The target is PTS mannose/fructose/sorbose transporter subunit IIB from a Deltaproteobacteria bacterium.

Target sequence: MNIVLVRIDDRFIHGQILESWIPFLRAQSVIVANDTLARDQFQTTIMSMAIPDRILLRIIPVADVLQLMEDRDLDGKRTLVIVSNIEDAYTLYSSGVHFSSLNLGNNRATEGSRQISYSVWIHEKDEEKLKALISKGVEVFLQSVPREHPVDMRSLIPVSGV

Starting minibinder sequence: QAKANAKAADLTPEQRQKLYDLIKAFLKEIEKNPDLENADEIEIGGYTFRRASAEEVKDVKGISAKNGILYVEDDPDTYWKLDLSQLQ

Structure prediction before any mutation:
């Protein structure tokens, strides 16, 4: 598969995905990588019904994404990958699912997190993982919808480790 | 029908496409007409979407279903619901 974007989005499939991101990316497939959701057959069925039939959807555990890289049904397809948090994006990259672009879309507040945009809260441990991805050449940016101007995370966190 | 909800997995491909088209039409209508954000009900193509309360959706994430009700997130704090029995 051709991963055109990995997006952090703790709401998975919603209006901004259907109306904005899928068309903008010309996505032919969507991978939702989440361990809890992948075990919930009822919710995965509902999400499959909300995606147009022309879009190939896979809702799978995070660890299983690597084997999809060789899936014949995804061969050559422009693919949007959605994970619910920064740790899972880091796990994908570290496992060998390499991508060049990471979008911080929706990441809800947790204890000890700080807000960096209207819809994105990060913890200190998240910041360390983002720095690691940036140092490996991943473009990390804040952008809720494609028509907004993206904000490069390098402007908000130093790459060289201070 | 109050005592039987259609299983989402049992919808035909045509019903699934209809549901997708309906969700998309609904989201476009809300975007074009901001006054509808204050409505309690919105009718699209003969189907009724109702505003969901914060309590109903505190554990709902994005497009999902629970107890025969489809929930559709318009904005981070704005959810709508569609009774799936309307598709039968």

Every structure and binding effect described here is a computational prediction, not a measurement.

## Design 1: Q17E and Y20F

The starting binder cannot be placed confidently on the target, so its first-helix residues Q17 and Y20 have no known partners. If you tried Q17E and Y20F together, what would you anticipate for binding?

Prediction: A decline. One replacement adds a negative charge and the other removes a hydroxyl, but the placement remains uncertain and no contacts explain the result. The starting design stays as the current lead.

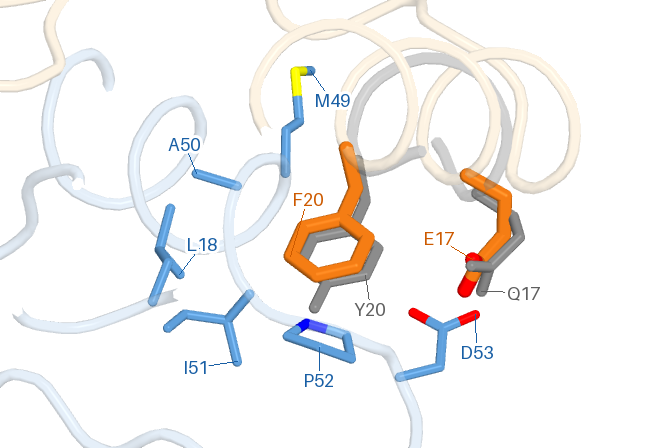
Q17E and Y20F near target L18, M49, A50 and D53, with old side chains gray, new ones orange and target residues blue. Here and below, any dashes link polar atoms that lie close in one sampled model; the text goes by what most predictions agree on, which may be fewer bonds.

## Design 2: A65F

A65, in the binder's third strand, also has no reliable contacts to go by. Would A65F make a stronger or weaker binder?

Prediction: Weaker. The aromatic ring brings no dependable binding arrangement, which leaves the cause unclear. Alanine stays.

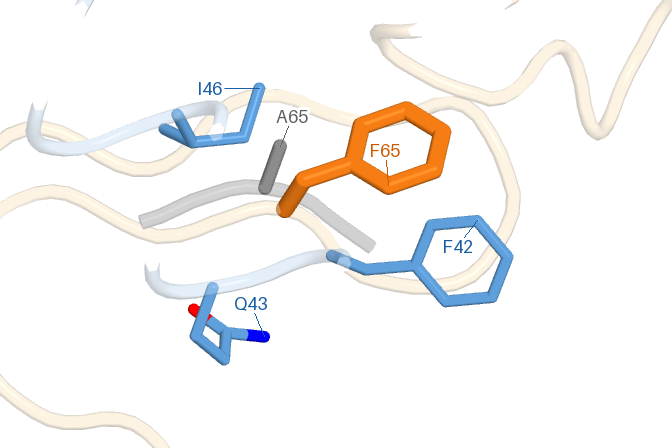
A65F with target F42, Q43 and I46.

## Design 3: K24H

K24 sits in the binder's first helix, its partners likewise unknown. Can you tell whether K24H improves affinity?

Prediction: Yes, affinity improves, and the model now places the binder confidently. H24 packs against target L18 and P52 and hydrogen-bonds to E19 and the backbone of A50. A compact ring that can both pack and hydrogen-bond probably suits this partly greasy, partly polar spot better than a flexible lysine. This design becomes the current lead.

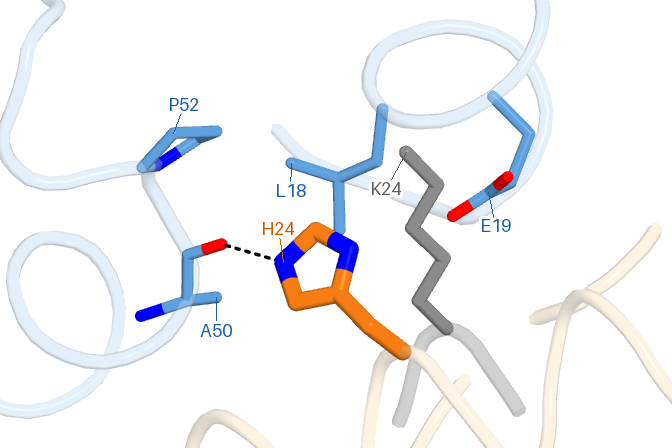
K24H with target L18, E19, A50 and P52.

## Design 4: I63V

In the binder's third strand, I63 makes a backbone hydrogen bond with target I13 and packs against I13, H14 and A50. Does I63V leave binding intact?

Prediction: Yes, essentially untouched. The shorter valine keeps the backbone bond and the A50 contact but loses the other packing. Contacts also shift elsewhere, with binder I23 reaching target A50, for example, which may compensate. The current lead keeps isoleucine.

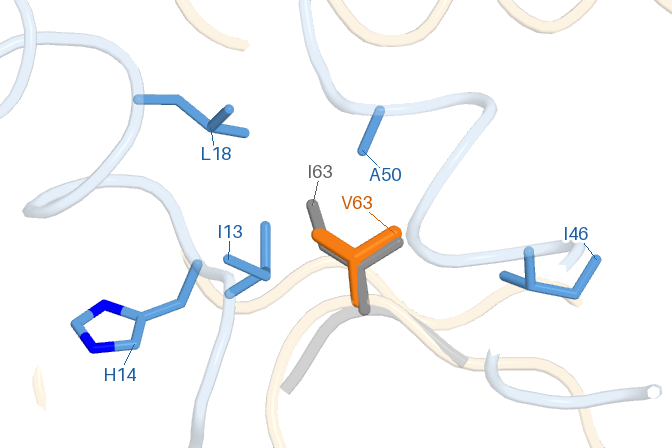
I63V with target I13, H14, I46 and A50.

## Design 5: L70E

L70, in the binder's fourth strand, only grazes target I46. Is the L70E variant worse at binding than the current lead?

Prediction: Yes, far worse, and the model no longer settles on a placement. So slight a contact hardly explains the loss. Leucine may instead support the binder's own fold, where a charge would be poorly tolerated. L70 stays.

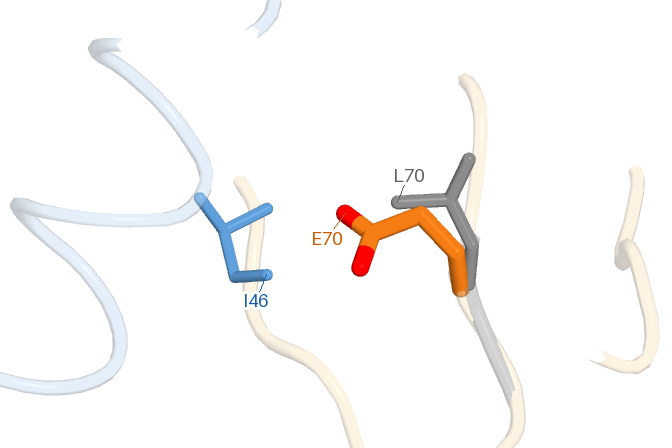
L70E near target I46, with the variant laid onto the earlier design's pose.

## Design 6: E29A

E29, in the binder's first helix, has no lasting contact with the target. What would you expect from E29A?

Prediction: Essentially no change. Alanine makes no contact either, so this side chain seems to matter little. Elsewhere, binder D77 gains a salt bridge to target R11 and binder K28 leaves target E19, with no net benefit. The replacement is not kept.

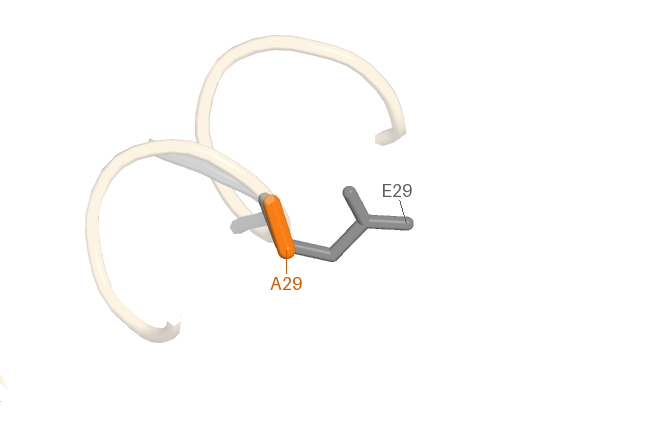
E29A, with no target residue close enough to draw.

## Design 7: K61P

K61 lies in a binder loop and brushes target D10, R11 and M47. With K61P, would you call the binder stronger or weaker?

Prediction: Stronger. P61 packs against target F12 and M47. Nearby, binder G62 gains a backbone hydrogen bond with target R11, and binder D59 a salt bridge with target R108. Proline plausibly stiffens the loop in a useful shape while offering a nonpolar ring to nonpolar neighbours. K61P joins K24H in the current lead.

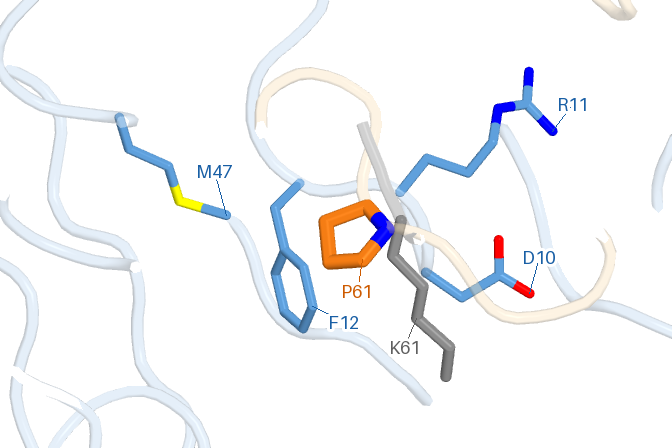
K61P with target D10, R11, F12 and M47.

## Design 8: A4L and A8M

In the binder's opening loop, A4 skims target F42 and A8 packs against it. Do A4L and A8M together improve affinity?

Prediction: No, affinity is steady. M8 packs against F42 as alanine did, and L4 finds no regular partner. Extra hydrophobic bulk appears to add little here, and both alanines stay.

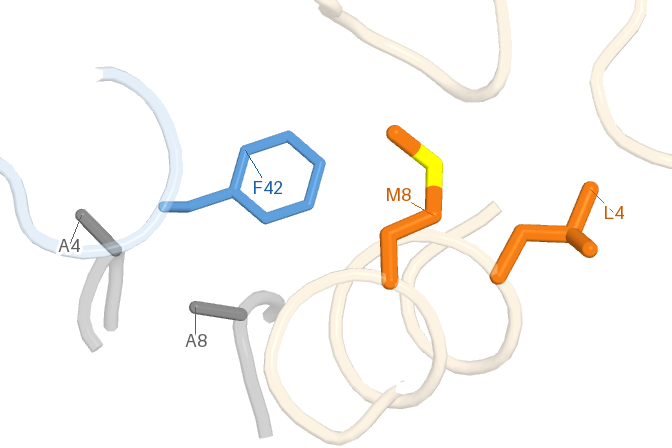
A4L and A8M near target F42, with the old binder laid onto the new pose.

## Design 9: K58Y and L70N

Binder loop residue K58 makes no persistent target contact, while L70 lightly touches target I46. Does binding survive K58Y and L70N together?

Prediction: No, it is severely impaired, and the placement becomes uncertain. The replacements cannot be judged separately, though a polar residue at 70 recalls L70E and might disturb the same internal packing. Neither is kept.

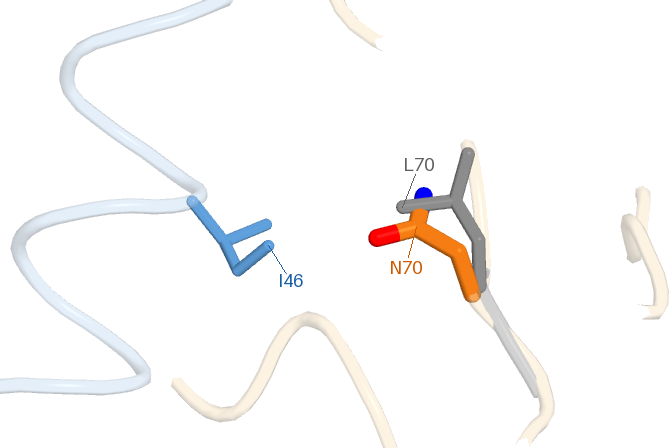
L70N near target I46, with the variant laid onto the earlier design's pose.

## Design 10: G62W and I63W

Binder G62 and I63 form backbone hydrogen bonds with target R11 and I13, respectively, and I63 also packs against I13, H14, I46 and A50. Does a variant with G62W and I63W bind worse than the current lead?

Prediction: Yes, much worse, with no reliable bound arrangement. Two large rings probably crowd a place where the backbones must approach closely, although either could be responsible. Both are dropped.

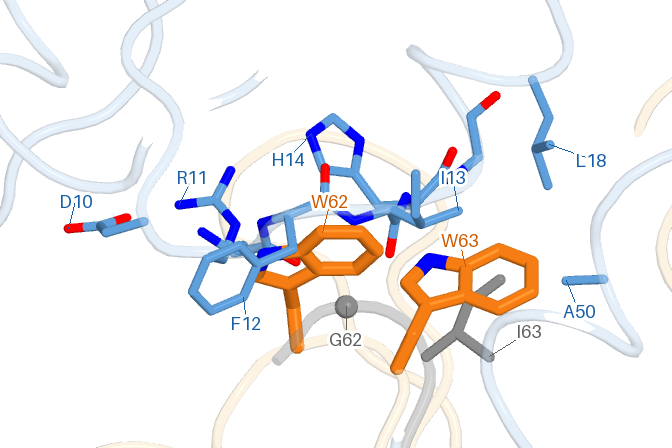
G62W and I63W near target R11, F12, I13, H14 and A50, with the variant laid onto the earlier design's pose.

## Design 11: Q1Y

Q1, at the binder's very tip, has no stable partner on the target. If you tried Q1Y, what would happen to binding?

Prediction: Essentially nothing. Tyrosine finds no partner either, perhaps because a chain end is too mobile to hold it against a surface. The current lead is unchanged.

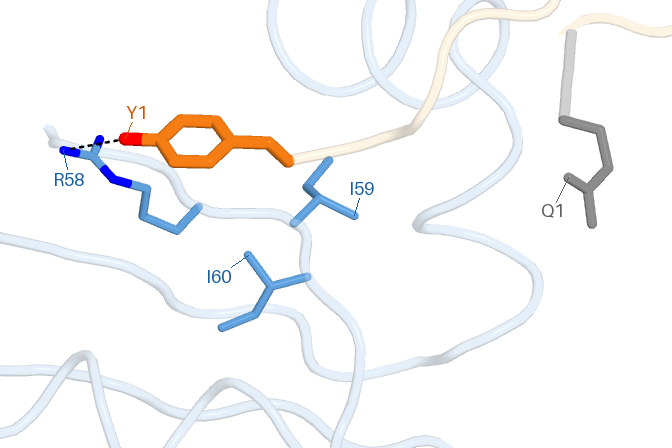
Q1Y near target R58, I59 and I60, with the old binder laid onto the new pose.

## Design 12: I63V with P61 present

Binder I63 now packs against target I13, H14, I46 and A50, alongside its backbone bond to I13. In this setting, is I63V stronger or weaker?

Prediction: Neither; it is comparable. Valine loses H14 but keeps the rest, while binder P61 loses target M47. Either branched hydrophobic side chain seems sufficient as long as the backbone pairing holds. Isoleucine stays.

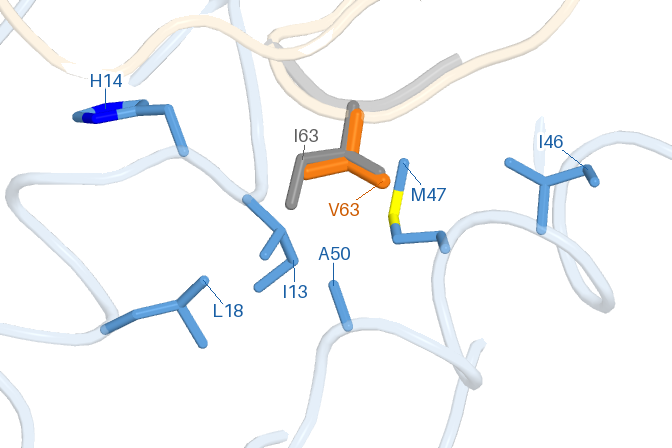
I63V with target I13, H14, I46, M47 and A50.

## Design 13: R51K

R51, in the binder's second strand, does not consistently touch the target. Would R51K raise affinity?

Prediction: No, affinity holds steady. Lysine preserves the charge and also stays off the target. Binder P76 gains a backbone hydrogen bond to target R11 while binder D75 loses its bond to target Q16, a possibly even trade. Arginine stays.

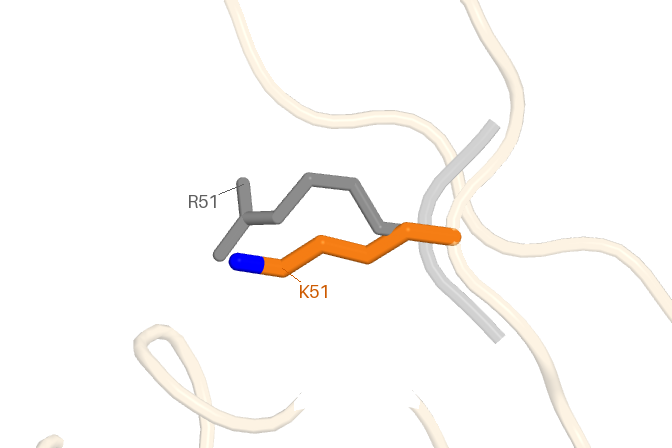
R51K, with no target residue near enough to show.

## Design 14: L27K and L70I

L27, in the binder's first helix, packs against target G15, and L70 sits at the edge of target I46. Do L27K and L70I leave binding intact?

Prediction: No, they impair it greatly, and the model cannot place the binder with confidence. Lysine may bury a charge against the target, or isoleucine's different branching may fit poorly at 70. This pair cannot distinguish the two explanations. Both leucines stay.

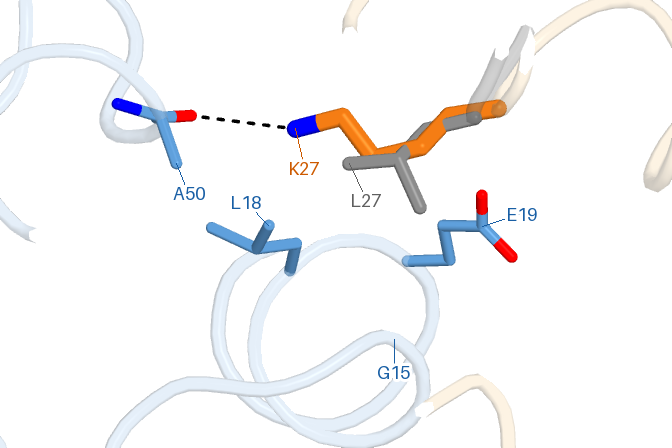
L27K with target G15, L18, E19 and A50.

## Design 15: A8K

Binder A8 rests against target F42 from the opening loop. Is A8K worse at binding than the current lead?

Prediction: No, they are comparable. K8 only grazes F42, but binder A9 now packs against the ring. The loop seems able to cover F42 in more than one way. A8K is not kept.

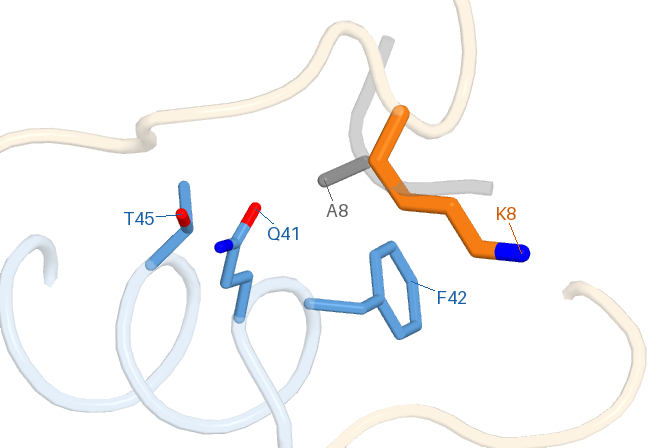
A8K with target Q41, F42 and T45.

## Design 16: Y20K and D75K

Y20, in the binder's first helix, packs against target M49, and binder loop residue D75 hydrogen-bonds to target Q16. What would you anticipate from Y20K with D75K?

Prediction: An improvement. K20 still packs against M49 and adds a salt bridge to target D53, while K75 only brushes Q16. Lysine's hydrocarbon stem and charged tip seem suited to a methionine near an aspartate, but neither replacement is tested alone. Both enter the current lead.

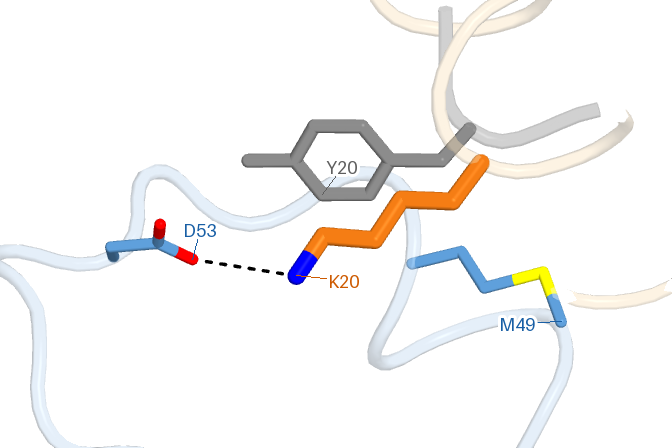
Y20K with target M49 and D53.

## Design 17: A9E and P76L

In separate binder loops, A9 lightly touches target F42 and P76 lightly touches target Q16. Would A9E with P76L give a stronger or weaker binder?

Prediction: Stronger. E9 still only skims F42, and L76 makes no lasting contact. The gains lie nearby: binder K75 packs against target G15 and E19, and binder D77 hydrogen-bonds to target Q16. Removing proline may let that loop settle, though A9E could also contribute. Both are carried forward.

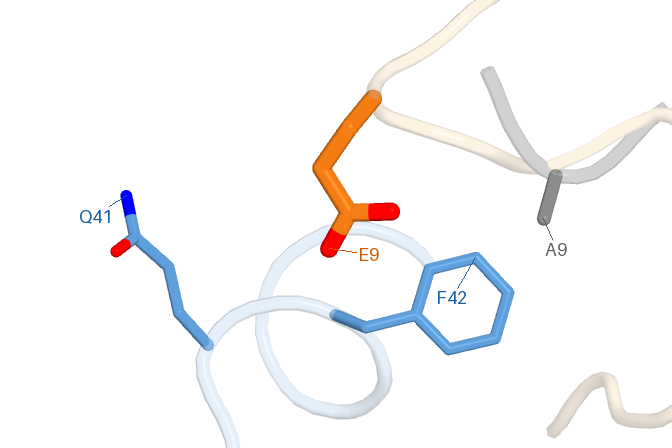
A9E near target Q41 and F42, with the old binder laid onto the new pose.

## Design 18: R51K in the new setting

Binder R51 still has no regular contact with the target. With the helix and loop replacements in place, does R51K improve affinity?

Prediction: No, it is again about the same. Lysine also stays clear of the interface, so the two positive side chains appear interchangeable here. The current lead stands.

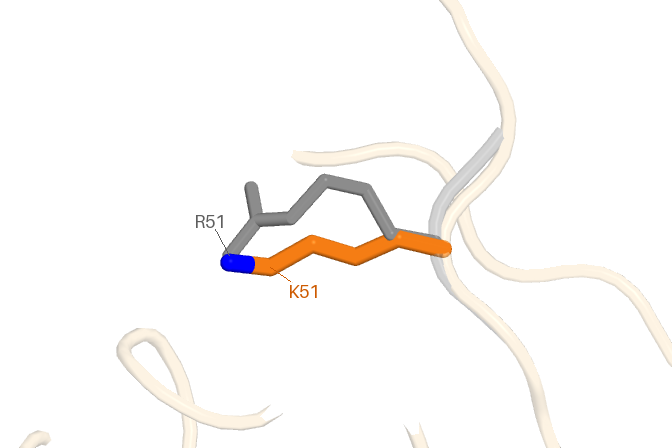
R51K, with no target residue within drawing range.

## What the target wants

The best design overall is design 17, carrying A9E, Y20K, K24H, K61P, D75K and P76L. It has a confidently modelled interface and is predicted to bind far better than the start.

Final sequence: QAKANAKAEDLTPEQRQKLKDLIHAFLKEIEKNPDLENADEIEIGGYTFRRASAEEVKDVPGISAKNGILYVEDKLDTYWKLDLSQLQ

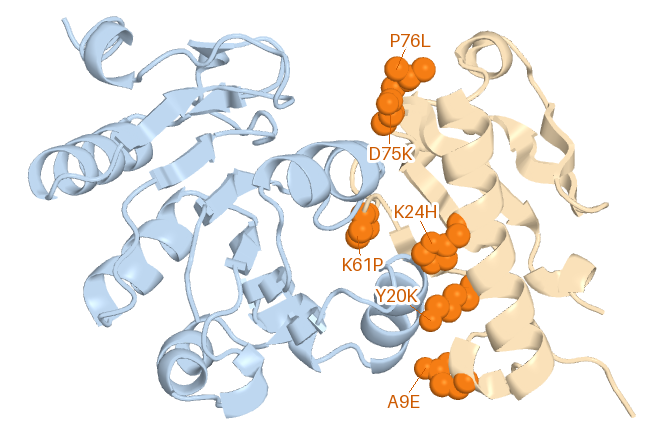
The final complex, with the target pale blue, the binder pale orange and side chains that differ from the start as orange spheres.

The predictions favor close backbone pairing with the target's loop around R11 and I13. Binder G62 and I63 supply those hydrogen bonds, and binder E73 adds one to target G15. Proline suits position 61, against target F12. Position 63 takes isoleucine or valine, with isoleucine covering target I13, I46, M47 and A50.

They also favor nonpolar cover along the target helix running from F42 to A50. Binder A8 and A65 meet F42 and I46, while binder R16, L19 and K20 meet M49, and binder I23 meets A50. Histidine suits position 24, where it ends up packing against target A50 and hydrogen-bonding to the backbone of M49.

Complementary charges accompany this packing. Binder K20 pairs with target D53, binder D59 with target R108, and binder E73 and D77 with target R11, against which binder Y79 also packs.

The predictions argue against phenylalanine at 65, at least in the starting design, and against paired tryptophans at 62 and 63. They favor keeping L70, since every design that replaces it fares far worse, and more tentatively L27. Little is predicted to come from the replacements tried at 1, 4, 8, 29 and 51.